The target is Gar1, an H/ACA RNA-protein complex protein from Caldisphaera.

Target sequence, possibly a single domain: MYNKKGEVLLPVPSNKKLELLGKPRNIIFNYILVNIENKGLKLKINSNVYDSKFNLIGKISDIIGNVNKPYAVVKLSKDKINMNDVFFVEVKRYWNRYHKR

Starting minibinder sequence: NNFNFSSEDMKRSMRQLRLFLRIREELKKEAKKSEEGKKAYEKFVKQLIKFAELVFEGNEEVIRAVKRALQ

Predicted starting complex, target first:
Amino acid sequence: MYNKKGEVLLPVPSNKKLELLGKPRNIIFNYILVNIENKGLKLKINSNVYDSKFNLIGKISDIIGNVNKPYAVVKLSKDKINMNDVFFVEVKRYWNRYHKR
Amino acid sequence: NNFNFSSEDMKRSMRQLRLFLRIREELKKEAKKSEEGKKAYEKFVKQLIKFAELVFEGNEEVIRAVKRALQ
Repeated sequence: MYNKKGEVLLPVPSNKKLELLGKPRNIIFNYILVNIENKGLKLKINSNVYDSKFNLIGKISDIIGNVNKPYAVVKLSKDKINMNDVFFVEVKRYWNRYHKR
Repeated sequence: NNFNFSSEDMKRSMRQLRLFLRIREELKKEAKKSEEGKKAYEKFVKQLIKFAELVFEGNEEVIRAVKRALQ
């Protein structure tokens, strides 16, 4: 769906949505460690991760840590990461959305 | 020892640690070849220590083992 000036629309497919993932805590090699701040989130390996400007930054590689402090390990596809940002992850949209089909 | 650190949580966390330890071995090779490789290795070691402290918080045995291995 386009805006009034032909600006780039969100790259998220219609059968998926973005959910809050959390803030980065550490960078190591080409990975970042992100605190999982959305406790109800069902993360899948290889899900796309986006920054707050909706740029793709990488993919979920693993979910680690203890239940009280879980971390997502994100394999980066981008060289520069704003460690003061908040990241979002693609999740599967339910087949029949509650307010629109 | 963290009471909330399940066997599965430990397995996944140790798997990620082992990946980074393999990357460390490759970076050690590059450190021998150039000053740029040495700087990358030293940076990675600091990052790996911080990784271990965050992920294995409360498990001092693992944290000490990582630090000792990286000396």

All structures and binding effects described here are computed predictions, not measurements.

## Step 1: Position 51

Phe51, in the binder's second helix, rests against target Leu33 and Ile64. What does Phe51→Leu do?

Result: Predicted binding is much weaker. Leucine keeps those partners and adds target Ile28, but the binder shifts. Its Arg12 and Ser13 lose their bonds to target Asp62 and Gly65, which bond to binder Arg22 and Gln16 instead. The larger ring probably helps seat the helices.

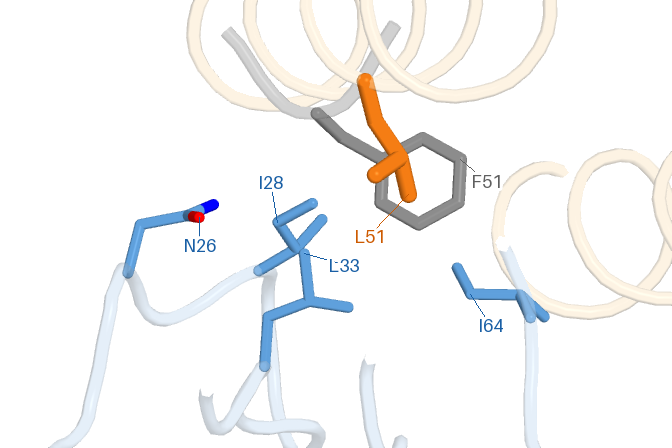
Phe51→Leu near target Asn26, Ile28, Leu33 and Ile64, with the old side chain gray, the new one orange and target residues blue. Throughout, dashed lines are the polar contacts of just the one model drawn; the text goes by what most predictions agree on, which may be fewer bonds.

## Step 2: Positions 44 and 48

In the second helix, binder Phe44 covers target Ile28 and Phe29, and binder Leu48 meets Ile28. How does the swap Phe44→Leu/Leu48→Phe fare?

Result: It ranks far worse, with no reliable placement on the target. Overall composition is unchanged, which suggests that this hydrophobic patch is sensitive to shape.

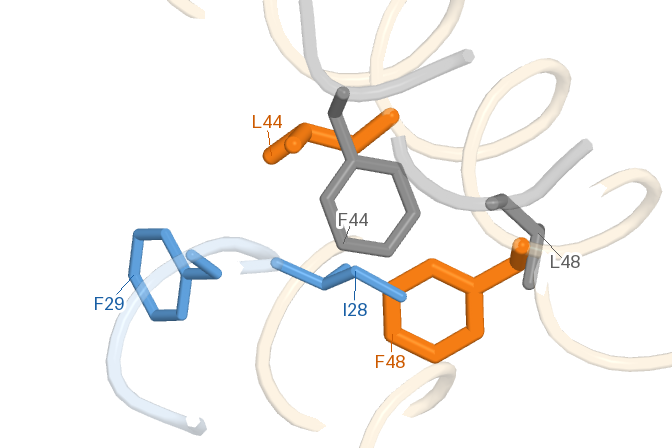
Phe44→Leu/Leu48→Phe beside target Ile28 and Phe29.

## Step 3: Positions 15 and 27

In the first helix, binder Arg15 forms a salt bridge with target Asp62, and binder Leu27 touches target Phe29. What follows from Arg15→Gln/Leu27→Ile?

Result: Predicted binding is far weaker, and the pose becomes uncertain. Glutamine lacks the charge for a salt bridge, and isoleucine suits helices less well than leucine. Either could be responsible.

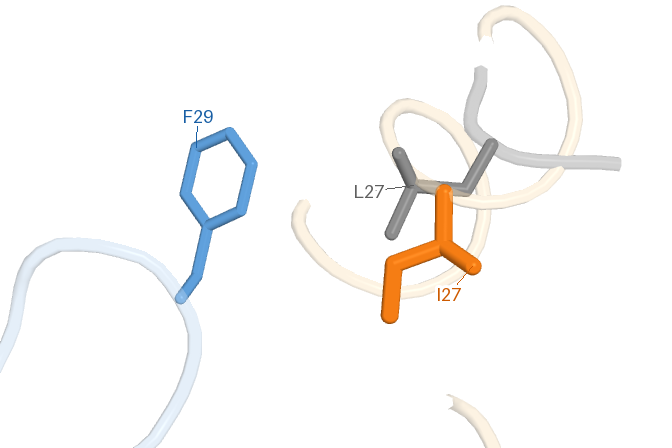
Leu27→Ile near target Phe29, overlaid on the parent pose.

## Step 4: Positions 9 and 47

Binder Asp9, in the first helix, only grazes target Gly65, Asn66 and Val67. Binder Gln47, in the second, hydrogen-bonds to the backbone of target Ile27 and Phe29. What about Asp9→Tyr/Gln47→Ile?

Result: The pair ranks much worse, and no dependable complex emerges. Isoleucine's side chain cannot hydrogen-bond to a strand edge, a plausible cause, though the tyrosine may contribute.

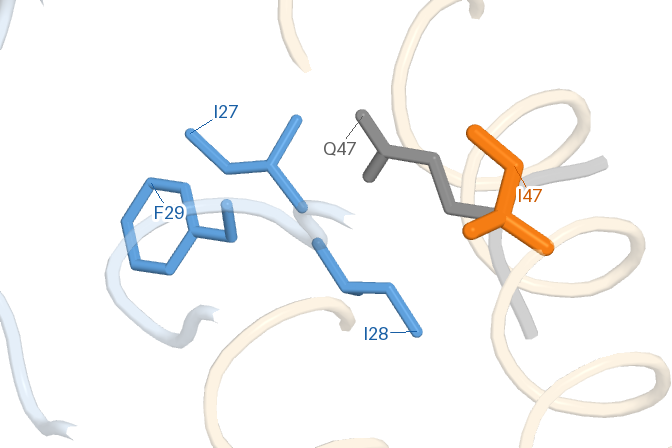
Gln47→Ile beside target Ile27, Ile28 and Phe29.

## Step 5: Position 13

Ser13, in the binder's first helix, hydrogen-bonds to the backbone of target Gly65. How does Ser13→Tyr compare?

Result: Predicted binding is much weaker, with no clear docking position. Tyrosine keeps a hydroxyl but carries it beyond a large ring, probably too bulky for such a close approach.

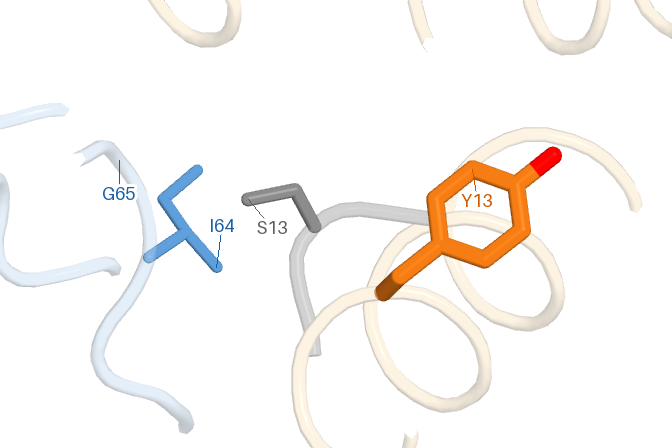
Ser13→Tyr beside target Ile64 and Gly65.

## Step 6: Positions 12 and 19

On the first helix, binder Arg12 pairs with target Asp62, and binder Leu19 lies against target Tyr31. What is the effect of Arg12→Trp/Leu19→Ala?

Result: The design ranks far worse and cannot be placed with confidence. It gives up both a complementary charge and hydrophobic surface, and their effects cannot be separated.

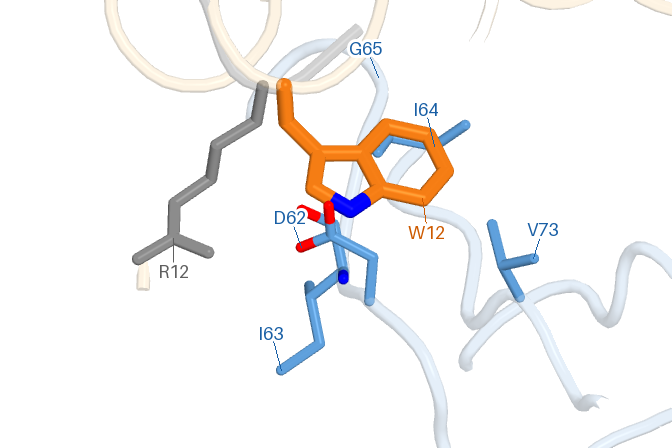
Arg12→Trp near target Asp62, Ile63, Ile64, Gly65 and Val73, overlaid on the parent pose.

## Step 7: Position 20

Binder Phe20, in the first helix, contacts target Ile28 and Tyr31. What happens with Phe20→Leu?

Result: Much weaker binding is predicted, without a trustworthy pose. Leucine is also hydrophobic, so the size or flat face of the ring probably matters here.

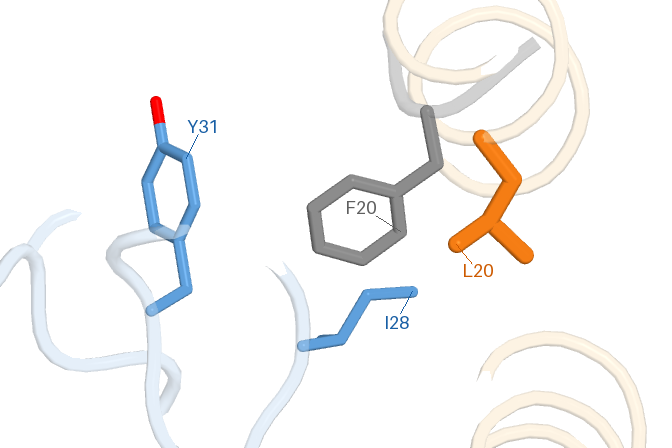
Phe20→Leu near target Ile28 and Tyr31, overlaid on the parent pose.

## Step 8: Position 55

Late in the second helix, binder Val55 sits against target Leu33 and Ile64. How does Val55→Ala rank?

Result: It ranks worse. Alanine loses Leu33 and only brushes target Ile64, Gly65 and Asn66, probably leaving this hydrophobic surface underfilled.

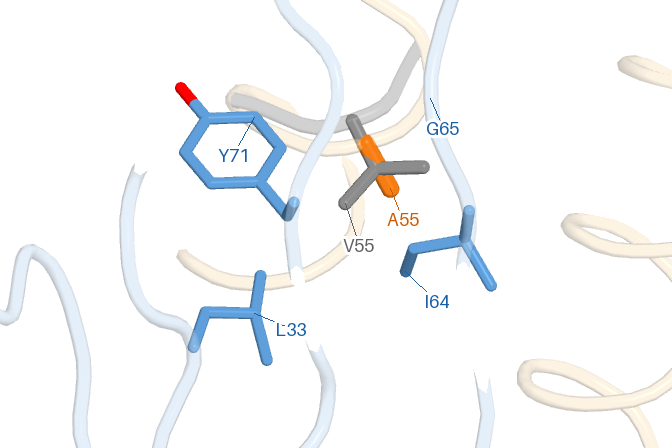
Val55→Ala near target Leu33, Ile64, Gly65 and Tyr71.

## Step 9: Positions 4 and 13

Asn4, in the binder's N-terminal loop, skims target Asn66, Val67 and Asn68, while binder Ser13 bonds to target Gly65. What does Asn4→Leu/Ser13→Leu bring?

Result: Predicted binding is far weaker, and the placement is unreliable. Leucine at 13 adds bulk and removes the hydroxyl, consistent with step 5, but an effect from position 4 cannot be excluded.

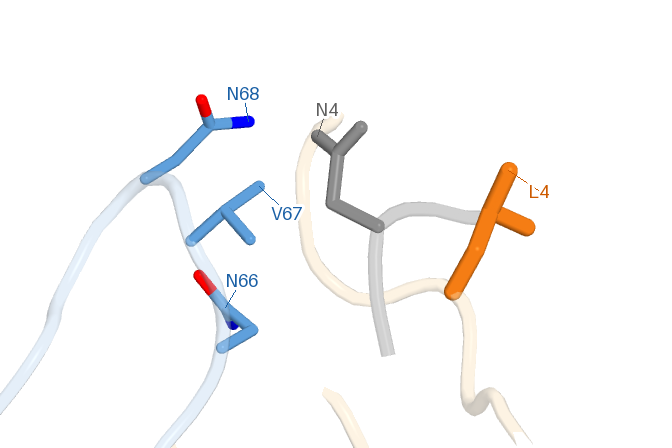
Asn4→Leu near target Asn66, Val67 and Asn68, overlaid on the parent pose.

## Step 10: Position 27

Binder Leu27 meets target Phe29 from the first helix. How does the design respond to Leu27→Trp?

Result: It ranks much worse. Tryptophan finds no stable partner on the target, the binder moves, and its Arg12 loses the salt bridge to target Asp62. The large ring may not fit the space leucine occupied.

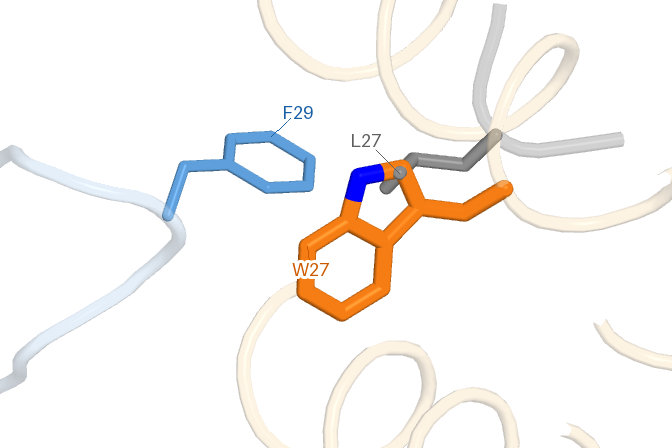
Leu27→Trp near target Phe29.

## Step 11: Positions 4 and 59

Binder Asn4 lightly touches target Asn66, Val67 and Asn68, and binder Asn59, also in a loop, has no lasting target contact. What comes of Asn4→Glu/Asn59→His?

Result: Predicted binding is stronger, and this becomes the parent sequence. Binder Glu4 forms a backbone-to-backbone hydrogen bond with target Val67, and the backbone of binder Asn2 bonds to target Asn68. His59 stays clear of the target. A better-anchored N-terminus may explain the gain, but these bonds do not use glutamate's side chain, and neither change is tested alone.

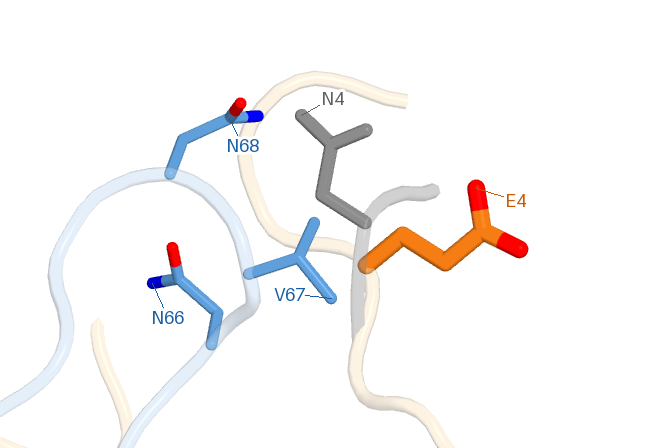
Asn4→Glu beside target Asn66, Val67 and Asn68.

## Step 12: Position 54

Binder Leu54, in the second helix, lies against target Arg25, Asn26 and Leu33. What does Leu54→Lys do?

Result: The variant ranks far worse, with no well-defined binding mode. A positive charge is probably unwelcome between the like-charged Arg25 and the nonpolar Leu33.

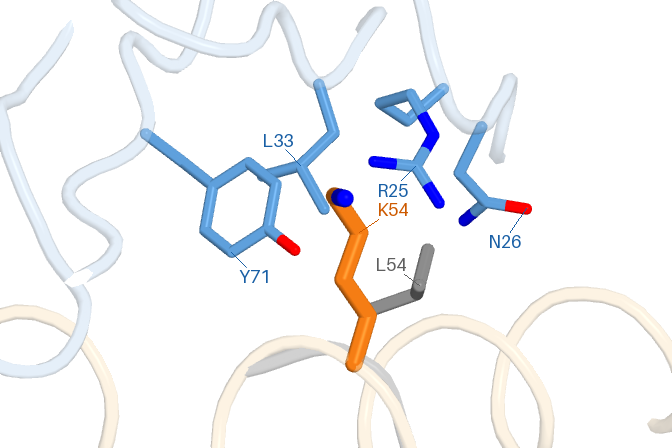
Leu54→Lys near target Arg25, Asn26, Leu33 and Tyr71, overlaid on the parent pose.

## Step 13: Positions 13 and 48

Binder Ser13 bonds to the backbone of target Gly65, and binder Leu48 touches target Ile28. How does Ser13→Trp/Leu48→Met fare?

Result: Predicted binding is much weaker, and the docking is uncertain. Methionine is a fairly conservative replacement, so crowding at position 13 is the likelier cause, though it is not isolated here.

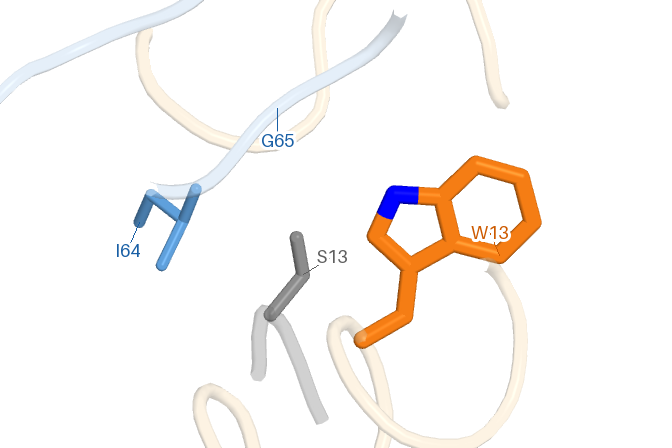
Ser13→Trp near target Ile64 and Gly65, overlaid on the parent pose.

## Step 14: Positions 13 and 16

One helical turn beyond binder Ser13 and its bond to target Gly65, binder Gln16 rests on target Ile64 and Val73. What about Ser13→Phe/Gln16→Asp?

Result: This ranks far worse and yields no credible pose. Phenylalanine may crowd the target loop, while aspartate would bring a negative charge near hydrophobic residues and target Asp62. Either or both may be at fault.

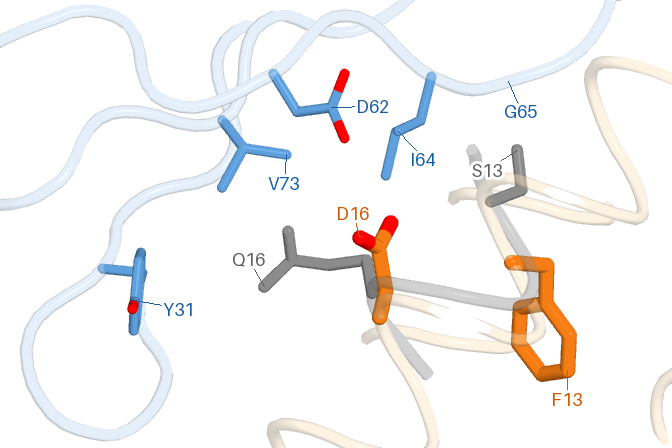
Ser13→Phe/Gln16→Asp near target Tyr31, Asp62, Ile64, Gly65 and Val73, overlaid on the parent pose.

## Step 15: Position 16

Binder Gln16 faces the target's strands, contacting Ile64 and Val73. What is the effect of Gln16→Trp?

Result: Stronger binding is predicted, and the change joins the parent sequence. Tryptophan spreads over target Tyr31, Ser61, Asp62 and Val73 and hydrogen-bonds to Asp62. Binder Phe51 gains target Ile28 and binder Leu54 gains target Tyr71, while binder Leu19 leaves target Tyr31. A broad ring with a hydrogen-bond donor seems well suited to this partly hydrophobic, partly acidic surface.

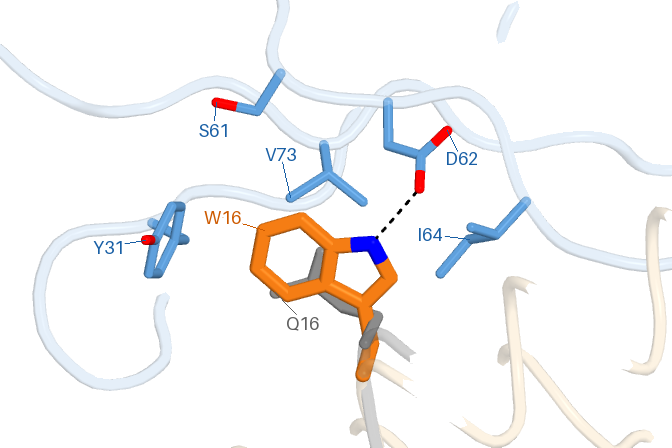
Gln16→Trp among target Tyr31, Ser61, Asp62, Ile64 and Val73.

## Step 16: Positions 5 and 51

In the N-terminal loop, binder Phe5 lies on target Gly65 and Asn66. Binder Phe51 now touches target Ile28, Leu33 and Ile64. How does Phe5→Asn/Phe51→Leu compare?

Result: It ranks worse. Asn5 has no steady hold on the target, Leu51 retains only Ile28, and binder Asn2 and Glu4 lose their backbone bonds to the target loop. Phe5 may help pin the N-terminus, but step 1 suggests that Leu51 could account for the decline by itself.

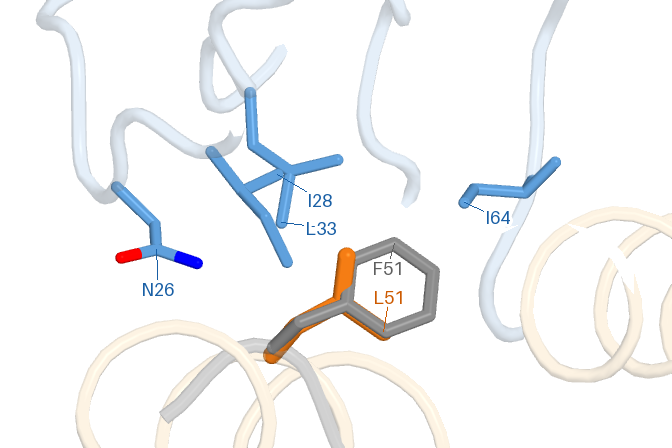
Phe51→Leu near target Asn26, Ile28, Leu33 and Ile64.

## Step 17: Position 54

Binder Leu54 now contacts target Arg25, Leu33 and Tyr71. What happens with Leu54→Ala?

Result: Predicted binding is about the same, and the parent sequence is kept. Alanine still touches Arg25 and Tyr71 but loses Leu33. Binder Gln47 loses hydrogen bonds to target Asn26 and Ile27, as does binder Lys50 to target Arg25. The contacts do not explain why this costs so little. Alongside step 12, it suggests that avoiding positive charge matters more here than size.

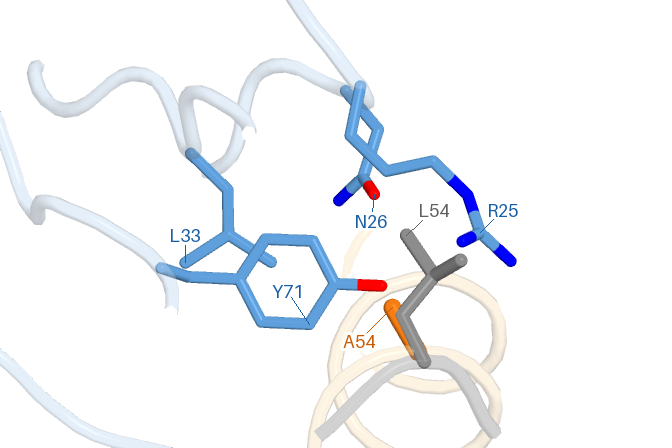
Leu54→Ala near target Arg25, Asn26, Leu33 and Tyr71.

## The resulting design

The best design carries Asn4→Glu/Gln16→Trp/Asn59→His. It ranks far better than the starting sequence, and its interface is predicted with confidence.

Final sequence: NNFEFSSEDMKRSMRWLRLFLRIREELKKEAKKSEEGKKAYEKFVKQLIKFAELVFEGHEEVIRAVKRALQ

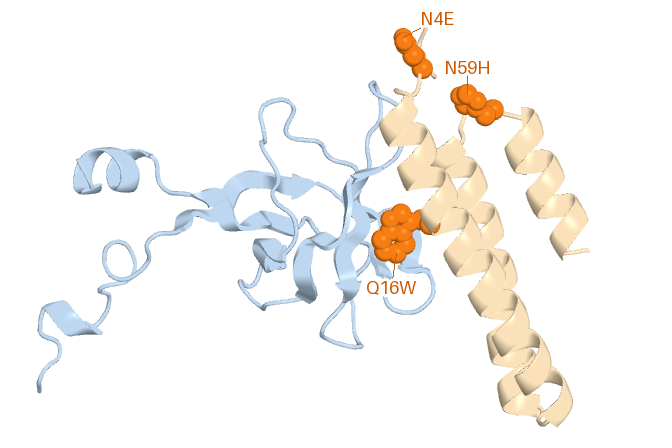
The whole final complex, with the target pale blue, the binder pale orange and side chains that differ from the start as orange spheres.

## What this target wants

The predictions favor aromatic side chains over the target's hydrophobic strands: binder Phe20 against Ile28 and Tyr31, Phe51 against Ile28, Leu33 and Ile64, and Trp16 across Tyr31 and Val73, bonding to Asp62. Binder Val55 fills in beside target Leu33 and Ile64. Binder Phe44 and Leu48 cover target Ile28, although they are varied only alongside other changes.

Around this core, the modelled interface favors a small hydrogen-bonding residue at binder position 13, facing target Gly65, and an N-terminal loop, including Phe5, lying along target residues 65 to 68. Binder Arg12 and Arg15 complement target Asp62, and binder Gln47 bonds to the backbone of target Ile27 and Phe29. Evidence for these arginines, the glutamine and the loop comes from paired changes and is less certain.

The predictions argue against bulk at binder position 13, leucine at 20 or 51, alanine at 55, tryptophan at 27 and lysine at 54, where either leucine or alanine serves.